Client: How can a small protein grip a patch of hydrophobic side chains bordered by long, charged ones? My target is a tyrosine-specific protein phosphatase domain-containing protein from Actinomycetota.

Target sequence: MKAKWAEGIEPKNFVWVIKDSLAICERPGGYGEHHRRVRRQEEIIWIRQNEFDVLYSLIAGSHNLHNYEELGMPFRHRPWPAHDQLAQFMEAIFTEIRSAISAGQKVVVHKELVGERVCGLMAAYLLWAGLVPTGPQVTAIAERIFQQRLGPHGRELVEIAIGMEPEQETT

Starting binder: MDLKKLKKQFKKLYKLAKEYYGFNVGSSDKQFDKYEDAFIKLMPDFDFDEEKYKSDPKEAFNIMNYLLLAIDEVKKQDDDDQ

Here is the predicted structure of the unmutated complex.
């Protein structure tokens, strides 16, 4: 029997940030002692079946990356950095995400959990990319989309993005 | 644009915001009418383009911002009435 009936399962706390372009979720299969190998496989299969072009893993460790290769899921590992490197990390990953979306790619980003940091990162992206014009507006929008407060860690990322200026193209 | 047309457009926009972004004010029908009235006051020349909303994330987020401003205005009124 072909794997046609081996259906994927939506990852926990999957959320569209930009409908059909940019999403976030929990680590496929869970994290720590709750991590399940079968659930991980099913959730990666779901991501493939929903035609995501690239998965970004923000987890510091690299020991699970082979699971993406084994299941044919294109991925990039961009581990969450030390605090003093946040602005540099954010500029690099935002540039990559914007380029991918501009090329028509569908992107999913995960960390361990859908918490303050990944939600704040997505809010900061919306501000940095010029999709939402102010920090207060993007915070309010993000908290409605993610159904949780950004908290101090998430608001810090929005504040960092306020200080960033994306490179402007001149003709 | 007349009021009837604006209300029809708001209902369409609200439905799409719920469907595509999970945007939900979690309110009764009376609260919905208050949000609708506040939104129309904020955007009296609103002319909803469904295809642009679906294809242009910047426009979608701009409209979501006005929905949030309408929600905030209604919350201020409810708090003052307490």
């Amino acid at each position: 029997m072909k794997a046609k009936w081996a259906e994927g399962i939506e990852p926990k706390n999957f959320v569209w940030v930009i409908k059909d372009s940019l999403a976030i979720c929990e680590r496929p299969g869970g994290y720590g002692e709750h991590h399940r190998r079968v659930r991980r496989q099913e959730e990666i299969i779901w991501i493939r079946q929903n035609e995501f072009d690239v998965l970004y893993s923000l987890i510091a460790g690299s020991h699970n990356l082979h699971n993406y290769e084994e299941l044919g899921m294109p991925f990039r590992h961009r581990p969450w950095p030390a605090h003093d490197q946040l602005a540099q990390f954010m500029e690099a990953i935002f540039t990559e995400i914007r380029s991918a979306i501009s090329a028509g790619q569908k992107v999913v980003v995960h960390k361990e959990l859908v918490g303050e940091r990944v939600c704040g990162l997505m809010a900061a992206y919306l501000l940095w990319a010029g999709l939402v014009p102010t920090g207060p507006q993007v915070t309010a929008i993000a908290e409605r989309i993610f159904q949780q407060r950004l908290g101090p860690h998430g608001r810090e990322l929005v504040e960092i993005a306020i200080g960033m200026e994306p490179e402007q193209e001149t003709t | 644009m007349d009021l009837k047309k604006l209300k029809k457009q708001f209902k369409k926009l609200y439905k799409l915001a719920k469907e595509y972004y999970g945007f939900n004010v979690g309110s009764s029908d009376k609260q919905f009418d208050k949000y609708e009235d506040a939104f129309i006051k904020l955007m009296p020349d609103f002319d909803f383009d469904e295809e642009k909303y679906k294809s242009d994330p910047k426009e979608a987020f701009n409209i979501m911002n006005y929905l949030l401003l309408a929600i905030d205005e209604v919350k201020k009124q409810d708090d003052d009435d307490q």

Consultant: It must cover the target's I18, L126, L131, V132 and I141 while accommodating K19 and R144. Every structure and outcome here is a computed prediction, with no assay behind it. Each step is compared with the reference, the best design so far.

Client: Take F to Y at binder position 23, a loop residue resting against the target's R144.

Consultant: The variant ranks far worse. The model cannot place it reliably, so why one added hydroxyl costs so much is unclear.

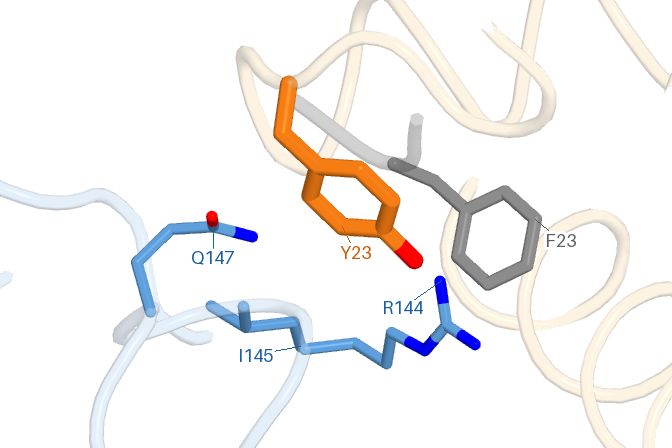
F to Y at position 23, overlaid on the earlier pose near R144 and I145, with the old side chain gray, the new orange and target residues blue. Each close-up shows one of several predicted models, with close polar atoms joined by dashes; the discussion ignores those that don't recur across predictions.

Client: What about F to E at position 61? This helix 4 ring touches the target's I18, L126, L131, V132 and I141.

Consultant: By the model, it is far less likely to bind, and no dependable pose emerges. Burying a carboxylate among hydrophobic groups is probably costly.

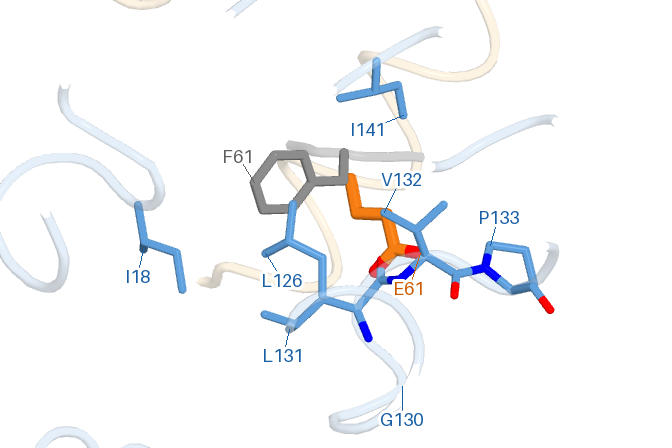
F to E at position 61, overlaid on the earlier pose near the target's I18, L126 and I141.

Client: And F to L at position 61, in that same pocket?

Consultant: A much poorer predicted binder, also with uncertain placement. Leucine is hydrophobic but may fill too little of the space.

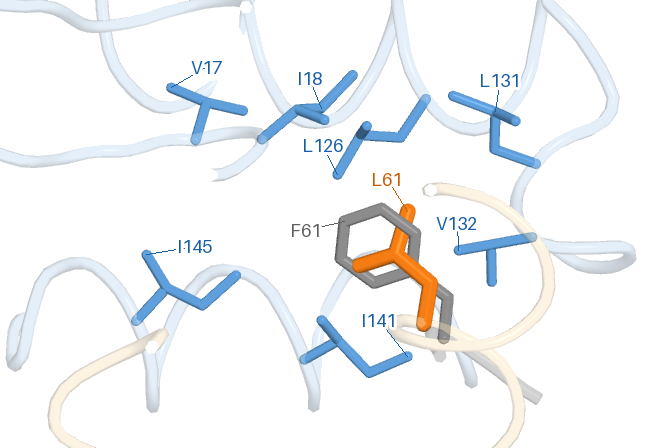
F to L at position 61, with the target's I18, L126 and I141.

Client: Consider N to G at position 65 with L to V at position 68. The asparagine contacts the target's Q137, the leucine A140 and R144.

Consultant: The pair ranks better and becomes the reference. G65 grazes the target's Q137 and I141, while V68 meets A140 and I141. Smaller residues may let helix 4 settle closer, though neither substitution can be credited separately.

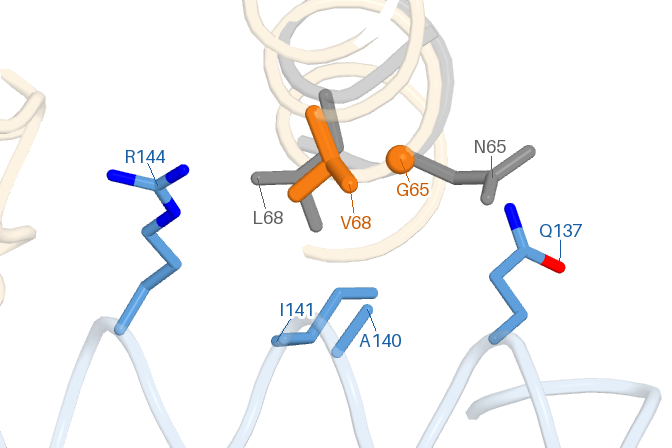
N to G at position 65 and L to V at position 68, with the target's Q137, A140, I141 and R144.

Client: How does F to W at position 61 fare, where the ring still occupies its pocket?

Consultant: Binding becomes far less likely in the model, which finds no trustworthy arrangement. The double ring may be too bulky.

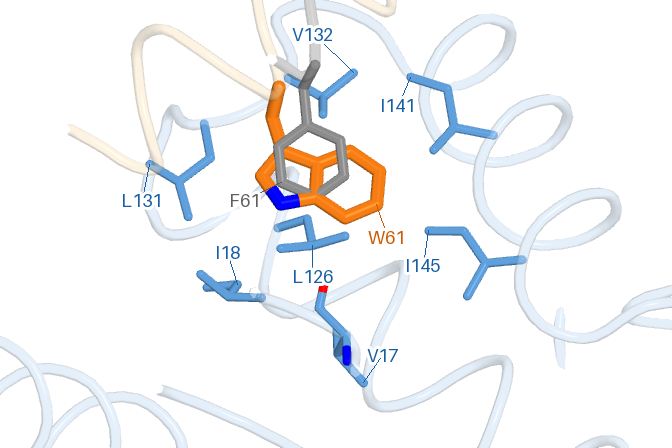
F to W at position 61, with the target's I18, L126 and I141.

Client: Try Y to F at position 21, in helix 1. The tyrosine lies against the target's V17, I18 and K19.

Consultant: That ranks worse. F21 contacts the target's I145 instead; binder V68 gains R144, and binder N24 loses Q147. The hydroxyl may help hold the ring beside the target's strand.

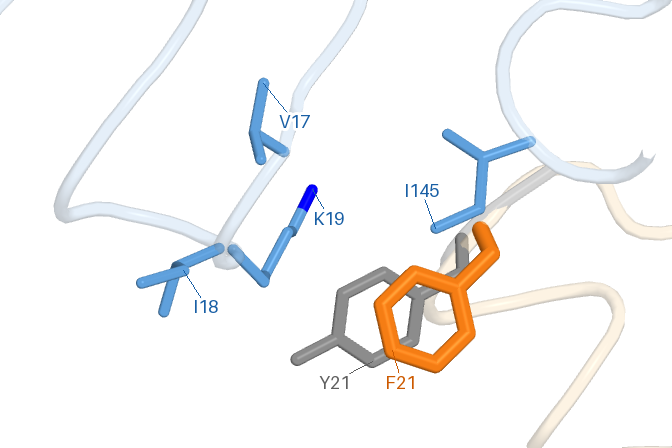
Y to F at position 21, with the target's V17, I18, K19 and I145.

Client: What of F to Y at position 61 with M to L at position 64? F61 fills the pocket, while M64 has no lasting target contact.

Consultant: The ranking is about unchanged, so the reference stays. Y61 hydrogen-bonds to the target's V17 backbone and touches L126, V132, I141 and I145, which L64 also brushes. Binder K75 gains the target's R144, but binder Y21 loses K19, so gains and losses may cancel.

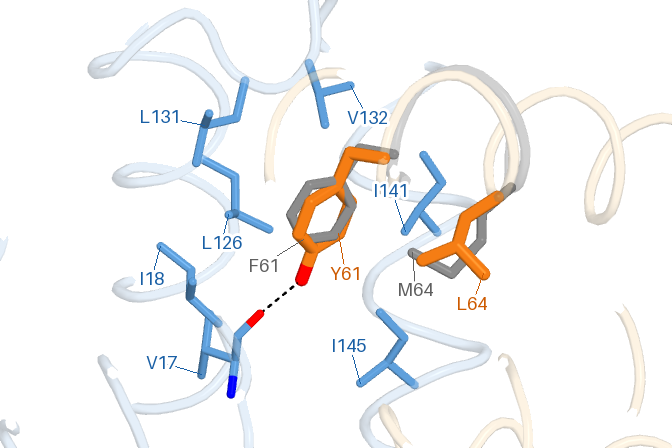
F to Y at position 61 and M to L at position 64, with the target's V17, I141 and I145.

Client: Suppose we combine G to A at position 22, N to G at position 24 and G to A at position 65. Both glycines touch the target only lightly; N24 contacts its Q147 and bonds to R144, backbone to backbone.

Consultant: This is a poorer predicted binder. A22 has no stable contact, G24 merely skims the target's R144, and A65 touches what glycine did. Losing the backbone bond is a plausible cause, but is not isolated.

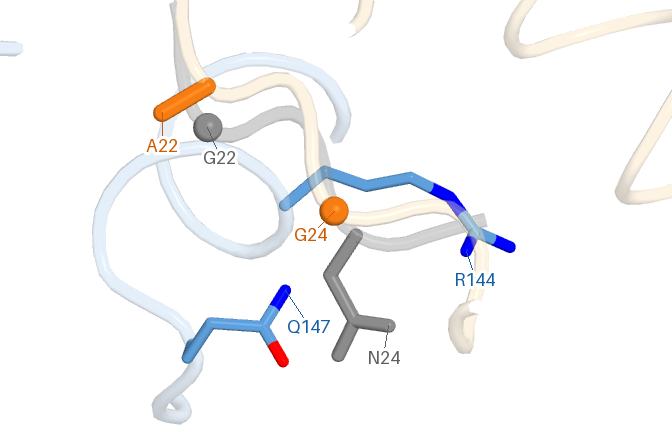
G to A at position 22 and N to G at position 24, with the target's R144 and Q147.

Client: And Y to L at position 21, F to L at position 23 and G to D at position 26? Y21 covers the target's V17 to K19, F23 meets R144, and G26 has no regular partner.

Consultant: Together they rank far worse, without a credible pose. Removing two aromatic rings may strip away too much packing, though the aspartate could contribute.

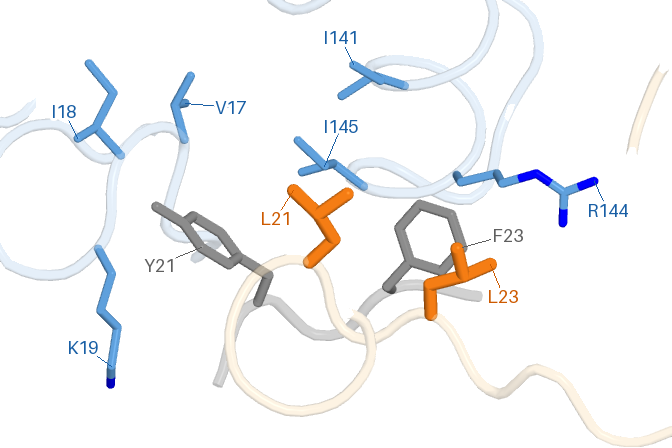
Y to L at position 21 and F to L at position 23, with the target's I18, K19 and R144.

Client: Take Y to H at position 21, V to I at position 25 and K to Q at position 58. Y21 sits on that same stretch, V25 grazes the target's R144, and K58 grazes G130 and L131.

Consultant: The model makes this less likely to bind. H21 only brushes the target's V17, K19 and I145, and I25 still grazes R144. Q58 bonds to the target's L131 backbone and binder M64 gains I141, but binder N24 loses Q147. Thinner packing at position 21 may outweigh the gains.

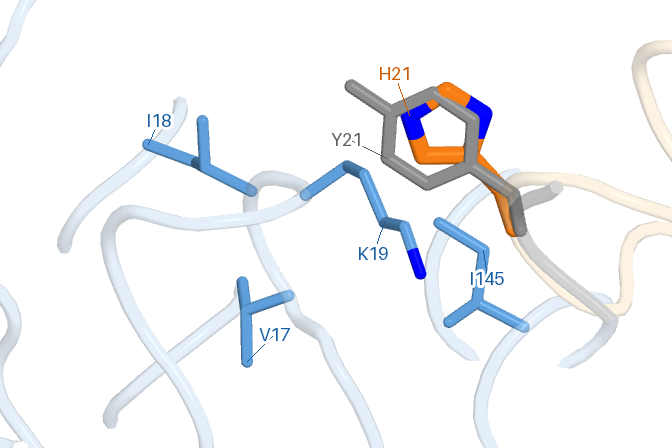
Y to H at position 21, with the target's V17, K19 and I145.

Client: What does F to L at position 61 do to the current reference, with its ring in the pocket?

Consultant: It ranks far worse here too and cannot be positioned with confidence, again suggesting that hydrophobicity alone is insufficient.

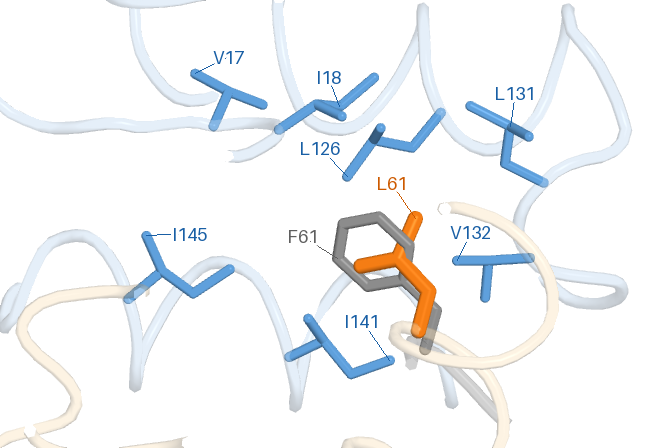
F to L at position 61, with the target's L126, V132 and I141.

Client: How about N to Q at position 24, which has the backbone bond to the target's R144 and touches Q147?

Consultant: We get a better predicted binder and a new reference. Q24 keeps both contacts and adds another hydrogen bond to R144 involving backbone. The extra methylene may let the loop sit more favorably.

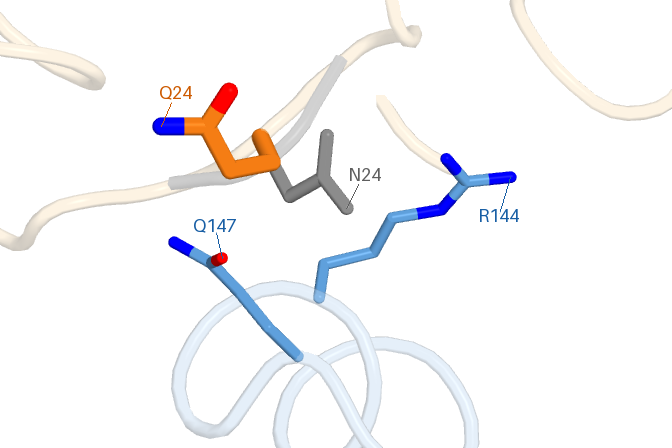
N to Q at position 24, with the target's R144 and Q147.

Client: Consider F to Y at position 61, I to V at position 71 and D to E at position 80. F61 is in the pocket, I71 leans on the target's R144, and D80 lacks a steady contact.

Consultant: This is more likely to bind, by the model, and all three carry forward. Y61 bonds to the target's V17 backbone while contacting L126, V132, I141 and I145. V71 stays on R144 and E80 stays free. The hydroxyl may help by anchoring the ring, but it brought no net gain alongside L64, so context appears to matter.

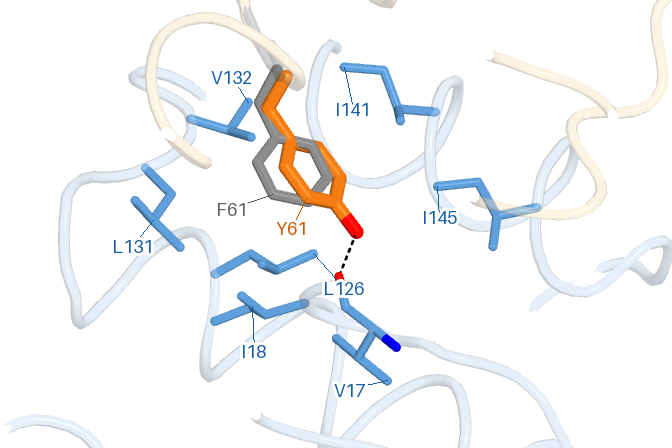
F to Y at position 61, with the target's V17, L126, I141 and I145.

Client: And Q to H at position 24? Glutamine bonds twice to the target's R144 and lies against it and Q147.

Consultant: It ranks worse. H24 keeps the backbone-to-backbone bond and the Q147 contact but loses its other R144 interactions, and binder G22 loses a backbone bond to Q147. A rigid ring may suit this edge less than a flexible amide.

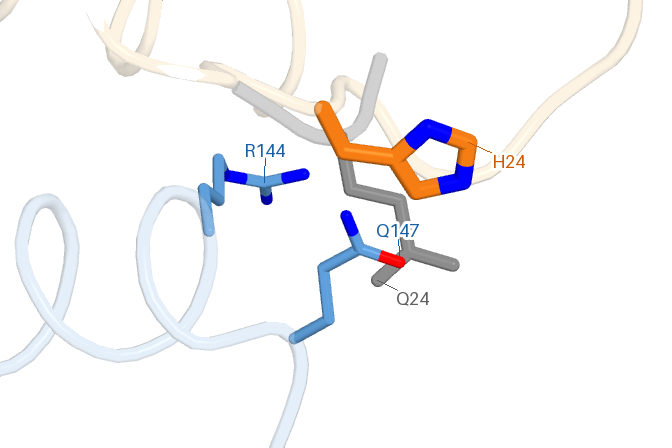
Q to H at position 24, with the target's R144 and Q147.

Client: Try V to I at position 25, D to E at position 37 and Y to F at position 61. V25 skims the target's R144, D37 has no stable partner, and Y61 bonds to the target's V17.

Consultant: The result is a much poorer predicted binder. I25 and E37 behave like their predecessors. F61 stays in the pocket without the bond, and binder Y21, G22 and Q24 lose bonds to the target's K19, Q147 and R144, respectively. The hydroxyl may steady the wider interface.

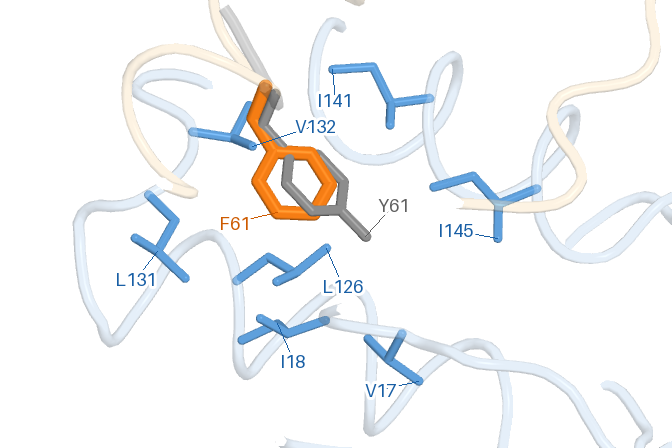
Y to F at position 61, with the target's V17, L126 and I141.

Client: What about L to A at position 6, in helix 1, with no persistent target contact?

Consultant: Predicted binding is essentially level, and the reference stands. Alanine makes no contact either, which probably explains it.

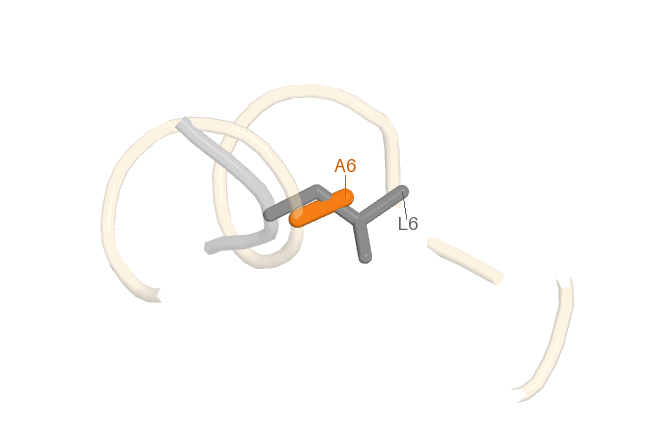
L to A at position 6, with no target residue close enough to draw.

Client: And D to N at position 33 with Y to F at position 61? D33 has no steady contact, while Y61 holds the target's V17 backbone.

Consultant: That ranks far worse. N33 remains free and F61 fills the pocket without the bond. Binder Y21 loses its bond to the target's K19, and binder Q24 both bonds to R144. Two declines sharing this substitution implicate the hydroxyl, though neither isolates it.

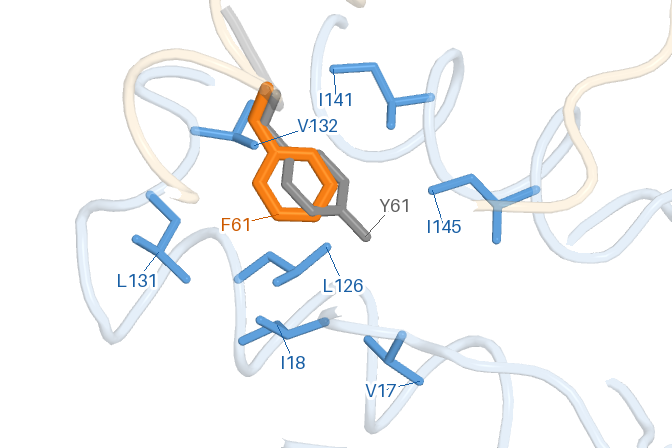
Y to F at position 61, with the target's V17, I18 and I141.

Client: Which design is best overall?

Consultant: The one from step 13, carrying Q24, Y61, G65, V68, V71 and E80. It ranks far better than the start, with a confidently predicted interface.

Final binder: MDLKKLKKQFKKLYKLAKEYYGFQVGSSDKQFDKYEDAFIKLMPDFDFDEEKYKSDPKEAYNIMGYLVLAVDEVKKQDDEDQ

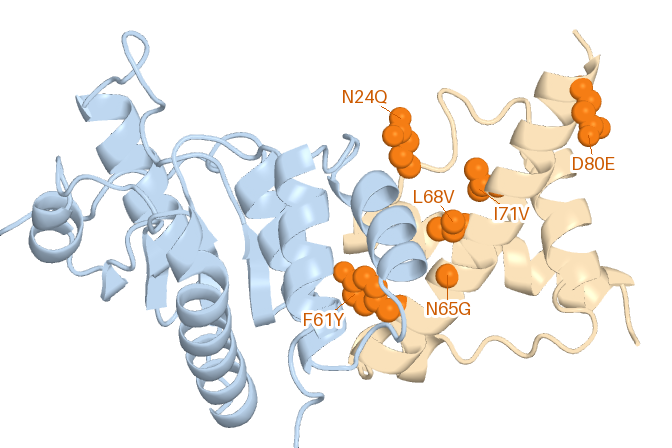
The final complex, with the target pale blue, the binder pale orange and side chains differing from the start as orange spheres.

Client: So what does this target want?

Consultant: The predictions favor a single aromatic ring at binder position 61, in this design tyrosine, which can also bond to the target's V17 backbone. They favor Y21 along the target's V17 to K19, and F23 and Q24 against its R144, where binder D72 adds a salt bridge. Small residues at binder positions 65 and 68 are favored as a pair. They argue against glutamate, leucine or tryptophan at 61, tyrosine at 23, phenylalanine at 21, histidine at 24, and changes that disrupt the loop's backbone hydrogen bonds.